Editing an Antibody Fv Against the MJ1316 RNA Cyclic Group End Recognition Domain

The target is a bacterial MJ1316 RNA cyclic group end recognition domain-containing protein: MIPIQDLFSKIRWDKEFGKGHFEIGYEDHWEEKIIRIAFKKIVFEEGNHFSFQIKLGGEMVTIPFHRIKEVYRDGGIIWQRSR

The starting Fv, numbered sequentially along each chain, is: VH: EVQLVESGGGLVQPGGSLRLSCAASGFTFRYYFDHWVRQAPGKGLEWVAYISPSLGSISYADSVKGRFTISADTSKNTAYLQMNSLRAEDTAVYYCARDEIDEDAEEKFLFPGDLAYWGQGTLVTVSS VL: DIQMTQSPSSLSASVGDRVTITCRASQSIGNFFAWYQQKPGKAPKLLIYSATSLQSGVPSRFSGSRSGTDFTLTISSLQPEDFATYYCQQFDFDSVTFGQGTKVEIK

All structures and binding outcomes here come from computation, not from measurement.

The first mutant is heavy Phe109Val/light Asp92Val. Heavy Phe109, in CDR-H3, rests against target Ile2, Leu7 and Trp79, and light Asp92, in CDR-L3, lies against target Phe17. The mutant is predicted to bind worse than the starting design, which remains the baseline. No reliable bound structure emerges. Valine may be too short to reach the hydrophobic groups that the ring spans, although either edit could be responsible.

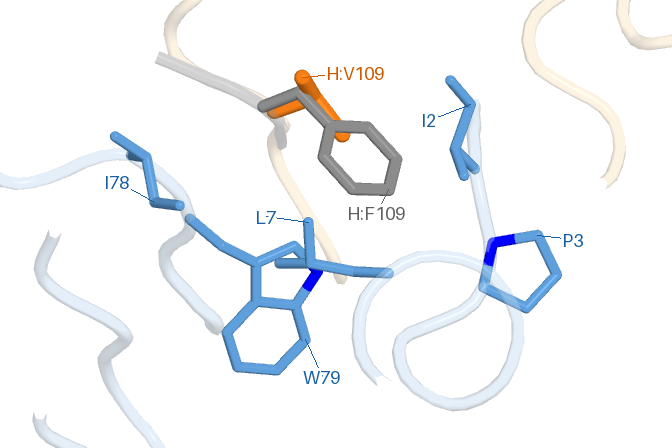
Heavy Phe109Val near target Ile2, Leu7 and Trp79, with the old side chain gray, the new one orange and target residues blue. Only one of the repeated predictions is pictured each time, with dashes for its possible hydrogen bonds; a bond that most other predictions lack is treated as absent in the text.

In heavy Asp104Glu/Leu110Ser, both edits fall in CDR-H3. Asp104 has no lasting target contact, while Leu110 touches target Ile77 and Ile78 and forms a backbone hydrogen bond with the latter. The predicted effect is negative, and the binding mode becomes uncertain. Serine could still make the backbone bond, so the likelier cost is the loss of nonpolar cover for the isoleucines.

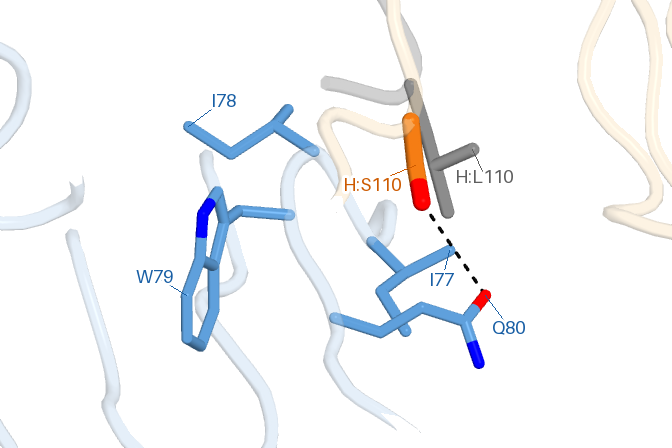
Heavy Leu110Ser beside target Ile77, Ile78, Trp79 and Gln80.

Heavy Leu110Phe/light Asp94Phe replaces the same leucine along with a CDR-L3 aspartate that forms a salt bridge with target Arg73. This mutant outperforms the baseline in silico by a wide margin and replaces it. Heavy Phe110 keeps the leucine's contacts and also reaches target Trp79, while light Phe94 lies against target Phe17 and Arg73. Heavy Glu107 gains a hydrogen bond to target Trp79 but loses its salt bridge to Arg81, and heavy Ala105 and Lys108 lose hydrogen bonds to target Ser82. Added aromatic packing seems to outweigh the polar losses, though the share of each ring is unknown.

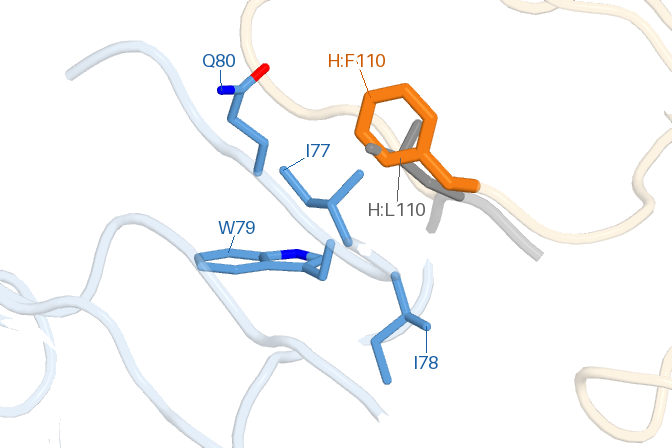
Heavy Leu110Phe with target Ile77, Ile78, Trp79 and Gln80.

Next comes heavy Phe109Tyr/light Asn31Ser. In the new baseline, heavy Phe109 touches target Met1, Ile2 and Trp79, and light Asn31, in CDR-L1, touches Met1. The pair is predicted to be tolerated, with about equal binding, and is not carried forward. Tyrosine contacts target Ile2, Leu7 and Trp79 and hydrogen-bonds to the backbone of Ile2 and Pro3. Serine bonds to target Asp6, and light Phe32 gains contact with target Asp6, Leu7 and Lys10. The new hydrogen bonds may only repay the cost of taking polar groups out of water.

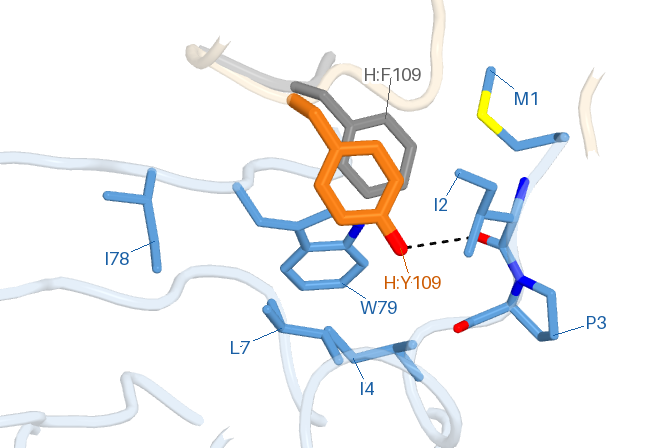
Heavy Phe109Tyr among target Ile2, Pro3, Leu7 and Trp79.

Heavy Phe110Ile/Phe111Asn with light Phe32Asn alters rings that contact, respectively, the target strand from Ile77 to Trp79, target Ile78 and target Ile2. The combination is predicted to destabilize the complex severely, and no dependable pose is found. Removing so much aromatic surface plausibly strips the hydrophobic center of the interface, but no single edit can be blamed.

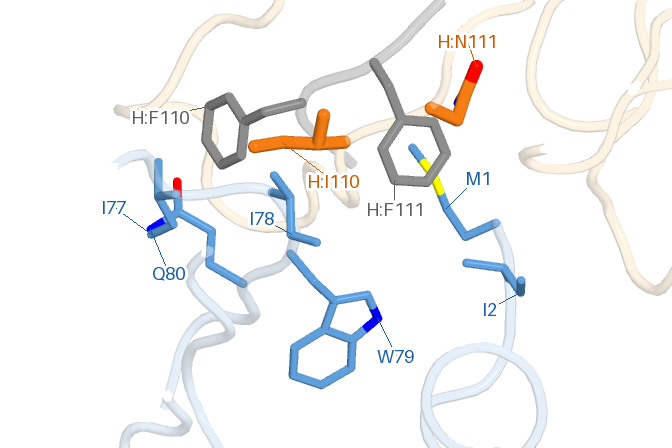
Heavy Phe110Ile/Phe111Asn near target Ile2, Ile77, Ile78 and Trp79.

In heavy Asp99Asn/Asp114Glu with light Gly30Leu, neither aspartate has a steady target contact, and the CDR-L1 glycine only grazes target Ile2 and Asp6. The predicted effect is positive, and all three edits enter the baseline. Light Leu30 now sits against Ile2 and Asp6, and heavy Phe111 gains contact with target Phe17. Filling space beside the target's N-terminal helix is a plausible explanation. The new heavy residues still stand clear of the target, so any contribution from them is probably indirect.

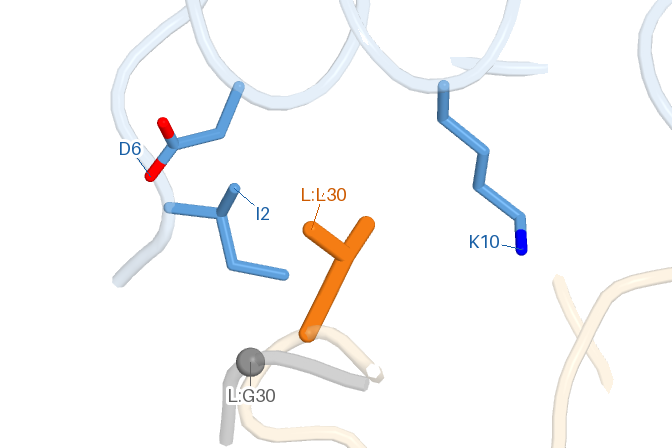
Light Gly30Leu near target Ile2, Asp6 and Lys10, with the old binder laid onto the new pose.

The following mutant combines heavy Glu107Asp/Phe109His with light Phe32Val. Heavy Glu107 lies along target Met1, Trp79 and Arg81 and hydrogen-bonds to Trp79. Both phenylalanines touch target Ile2, and heavy Phe109 also touches Trp79. Predicted binding is much worse, with no credible placement of the Fv. Aspartate has less reach, histidine is more polar and valine is smaller, so each could loosen the fit around the target's N-terminus and Trp79.

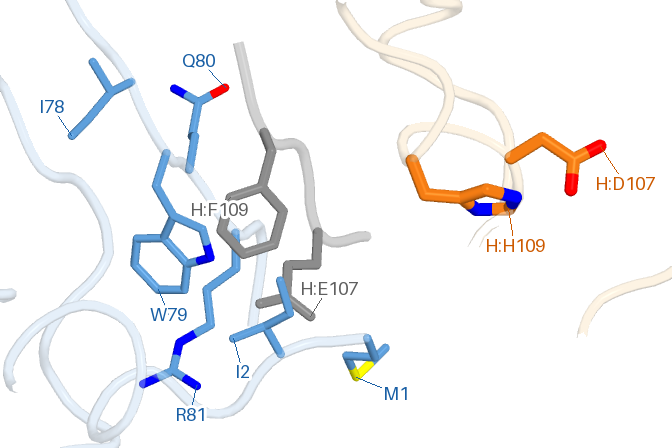
Heavy Glu107Asp/Phe109His near target Ile2, Trp79 and Arg81, with the mutant laid onto the baseline pose.

Heavy Phe109Trp/light Asp92Gln changes the ring next to target Ile2 and Trp79 and an aspartate that brushes target Lys10. The edits are predicted to be highly damaging, leaving the bound arrangement unresolved. The indole may be too bulky for this site, or the negative charge near Lys10 may matter more than its faint contact suggests.

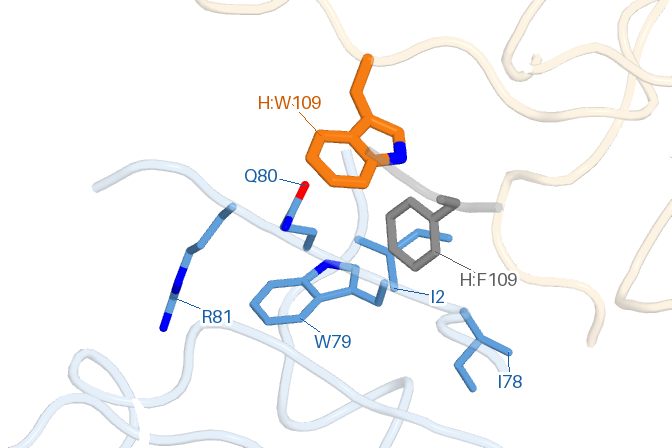
Heavy Phe109Trp near target Ile2, Ile78 and Trp79, with the mutant laid onto the baseline pose.

Light Leu30Tyr/Phe93Arg replaces the leucine against target Ile2 and Asp6 and a CDR-L3 ring that contacts target Phe17, Arg73 and Ile78. It underperforms badly in silico and yields no trustworthy complex. Arginine would put a positive charge on a largely hydrophobic patch, close to the target's own Arg73. Tyrosine may add crowding at the helix.

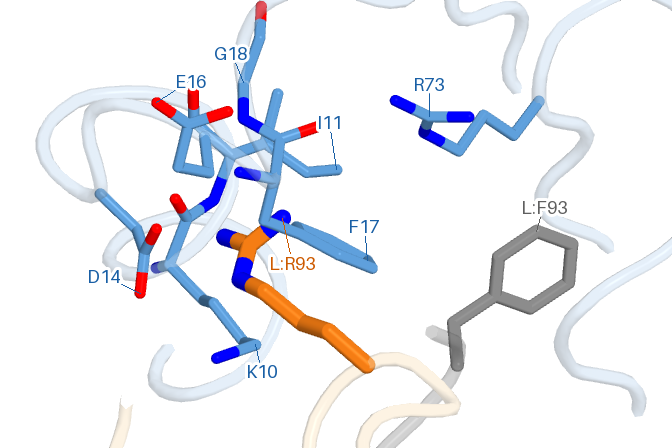
Light Phe93Arg near target Lys10, Phe17 and Arg73, with the mutant laid onto the baseline pose.

Heavy Phe110Leu with light Leu30Gly/Phe94Asp restores three starting residues. In the baseline, heavy Phe110 covers target Ile77 to Trp79, light Leu30 meets target Ile2 and Asp6, and light Phe94 meets target Glu16, Phe17 and Arg73. The predicted effect is strongly negative. Heavy Leu110 keeps the backbone bond but touches target Gln80 in place of Trp79, the glycine hardly reaches the target, and heavy Phe111 leaves target Phe17. The salt bridge from light Asp94 to target Arg73 returns without compensating. This supports the larger nonpolar residues as a group, since heavy Asn99 and Glu114 cannot sustain the predicted gain alone.

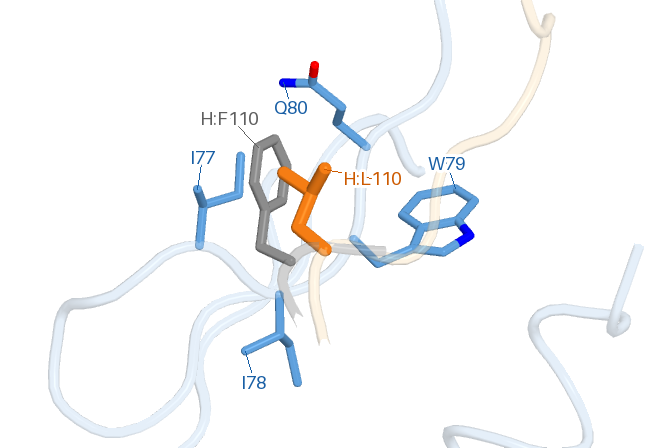
Heavy Phe110Leu alongside target Ile77, Ile78, Trp79 and Gln80.

In heavy Ala105Gly with light Asn31His/Asp92Tyr, the old residues respectively skim target Ser82, rest on target Ile2 and skim target Lys10. The mutant is predicted to bind worse. Glycine still skims Ser82, histidine makes no stable contact, and tyrosine only grazes target Asp6. Light Phe93 and Phe94 leave target Arg73, the former gaining Leu7 and Lys10 and the latter Ile78, while heavy Phe111 loses target Phe17. The rings appear to settle into a less favorable arrangement.

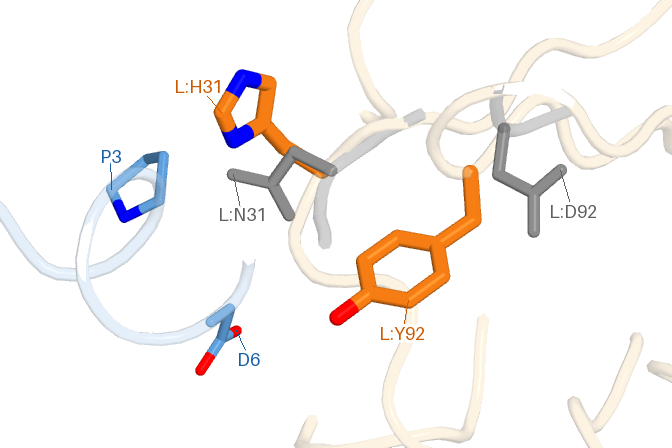
Light Asn31His/Asp92Tyr near target Pro3 and Asp6, with the old binder laid onto the new pose.

Heavy Glu106Pro/Lys108Arg comes with light Phe32Asn, at the ring that touches target Ile2. Heavy Glu106 and Lys108 pair their backbones with target Ser82 and Gln80, respectively, and the lysine also lies against Gln80 and makes a further hydrogen bond to it. The edits are predicted to destabilize the complex greatly, and no clear pose remains. Proline lacks an amide hydrogen and restricts the backbone, which could disrupt this strand-like pairing. The loss of light Phe32 is another candidate.

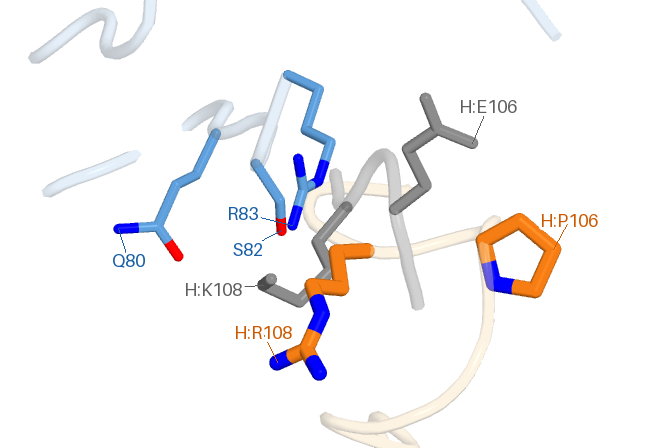
Heavy Glu106Pro/Lys108Arg near target Gln80, Ser82 and Arg83, with the mutant laid onto the baseline pose.

Heavy Lys108Met/Phe109Tyr changes the lysine at target Gln80 and the ring at target Ile2 and Trp79. This mutant falls far below the baseline in silico. Methionine keeps the backbone bond and packing but loses the additional hydrogen bond, and tyrosine contacts only Trp79. Heavy Glu107 trades its hydrogen bond to target Trp79 for a salt bridge with Arg81, and heavy Ala105 bonds to target Ser82 again. The loop thus partly resumes its starting contacts. Tyrosine was tolerated in an earlier mutant, so methionine or the changed context may be at fault.

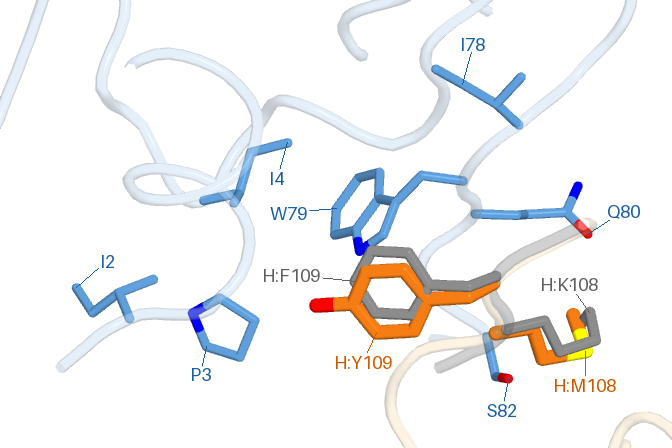
Heavy Lys108Met/Phe109Tyr with target Ile2, Trp79 and Gln80.

Heavy Lys108Tyr/light Phe93Arg again alters the partner of target Gln80, together with the ring on target Phe17, Arg73 and Ile78. It is predicted to bind far worse and cannot be placed with confidence. Both mutants carrying light Arg93 behave this way, which casts suspicion on the charge without clearing the tyrosine.

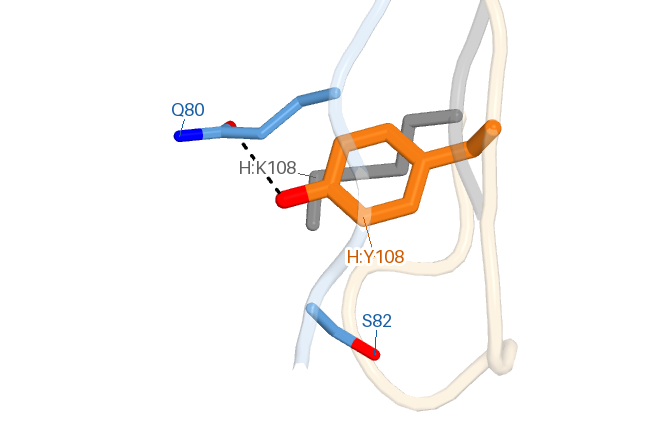
Heavy Lys108Tyr near target Gln80 and Ser82.

Another mutant joins heavy Glu107Gly to light Asn31Ala/Phe94Leu. The glutamate touches target Met1, Trp79 and Arg81, the asparagine touches target Ile2, and the phenylalanine touches target Glu16, Phe17 and Arg73. The predicted effect is sharply negative, with no well-defined complex. Every side chain shrinks, and glycine both removes the side chain beside Trp79 and may make CDR-H3 too flexible.

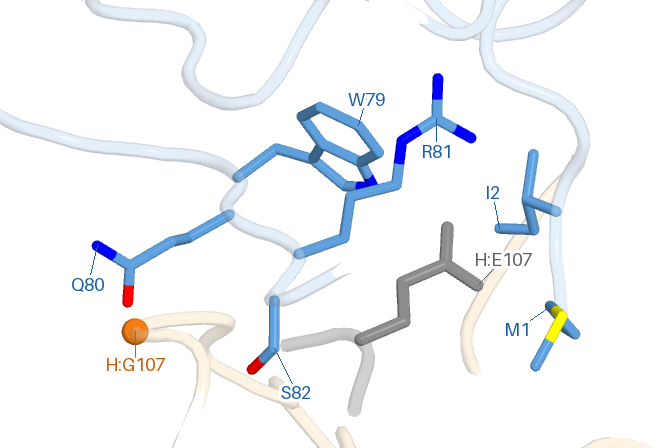
Heavy Glu107Gly near target Met1, Trp79 and Arg81, with the mutant laid onto the baseline pose.

Heavy Ser57Arg/Lys108Thr changes a CDR-H2 serine with no persistent target contact and the lysine bonded to target Gln80. The pair is predicted to be advantageous and becomes the baseline. Arginine just reaches target Ile77 and Ile78, and threonine keeps only the backbone bond to Gln80. Heavy Glu103 gains a backbone hydrogen bond to Gln80, while heavy Glu107 loses contact with target Arg81 and light Phe94 with target Arg73. Threonine favors extended backbones and may steady the pairing, but the contacts do not clearly explain the gain or assign it to either edit.

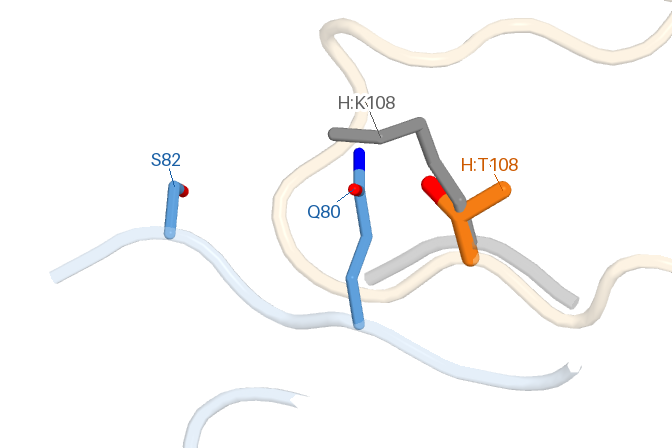
Heavy Lys108Thr beside target Gln80 and Ser82.

In heavy Leu55Ala/light Phe93Leu, the CDR-H2 leucine grazes target Ile77, and the ring contacts target Phe17, Arg73 and Ile78. The mutant underperforms in silico and is set aside. Alanine loses touch with the target, while light Leu93 retains the ring's partners. Heavy Phe111 gains target Ile78 and light Phe94 regains Arg73, but light Asp92 loses a salt bridge to target Lys10, along with an unfavorable approach to Asp14. Thinner packing or the lost salt bridge could account for the decline.

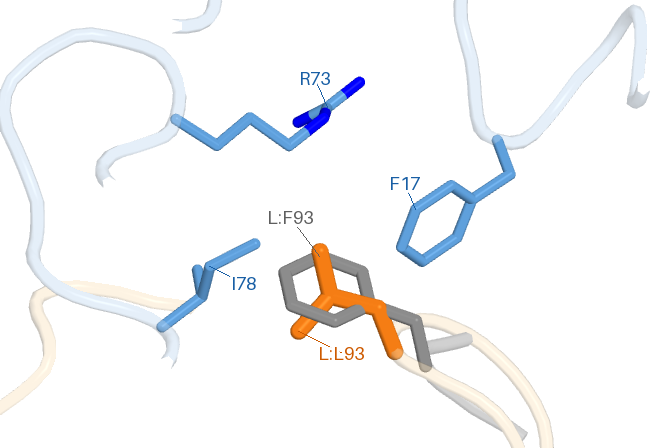
Light Phe93Leu with target Phe17, Arg73 and Ile78.

The best design carries heavy Ser57Arg/Asp99Asn/Lys108Thr/Leu110Phe/Asp114Glu and light Gly30Leu/Asp94Phe. It has a confidently modelled interface and is predicted to bind far better than the start: VH: EVQLVESGGGLVQPGGSLRLSCAASGFTFRYYFDHWVRQAPGKGLEWVAYISPSLGRISYADSVKGRFTISADTSKNTAYLQMNSLRAEDTAVYYCARNEIDEDAEETFFFPGELAYWGQGTLVTVSS VL: DIQMTQSPSSLSASVGDRVTITCRASQSILNFFAWYQQKPGKAPKLLIYSATSLQSGVPSRFSGSRSGTDFTLTISSLQPEDFATYYCQQFDFFSVTFGQGTKVEIK

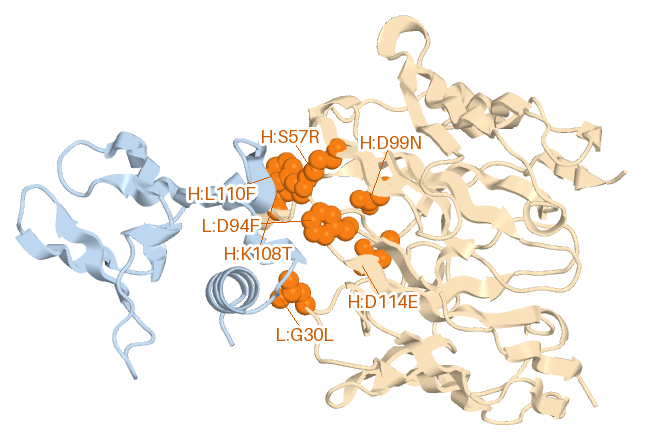
The final complex, with the target pale blue, the binder pale orange and side chains that differ from the start shown as orange spheres.

For this target, the predictions favor a CDR-H3 that pairs its backbone with target Ile78, Gln80 and Ser82 through heavy positions 110, 108 and 106. Threonine suits heavy 108, and glutamate at heavy 107 hydrogen-bonds to target Trp79. Phenylalanines at heavy 109 and 110 cover Trp79 and its surroundings, while those at heavy 111 and light 93 meet target Phe17. Leucine at light 30 lies against the N-terminal helix, and aspartate at light 92 pairs with target Lys10. Phenylalanine at light 32 and 94 is also worth keeping, although neither makes a firm contact in the final model.

Because the edits came in groups, the warnings for single positions are provisional. The predictions disfavor small or polar replacements for these rings, tryptophan at heavy 109, arginine at light 93, proline in the paired backbone, a shorter side chain at heavy 107, and giving up hydrophobic packing to recover a salt bridge.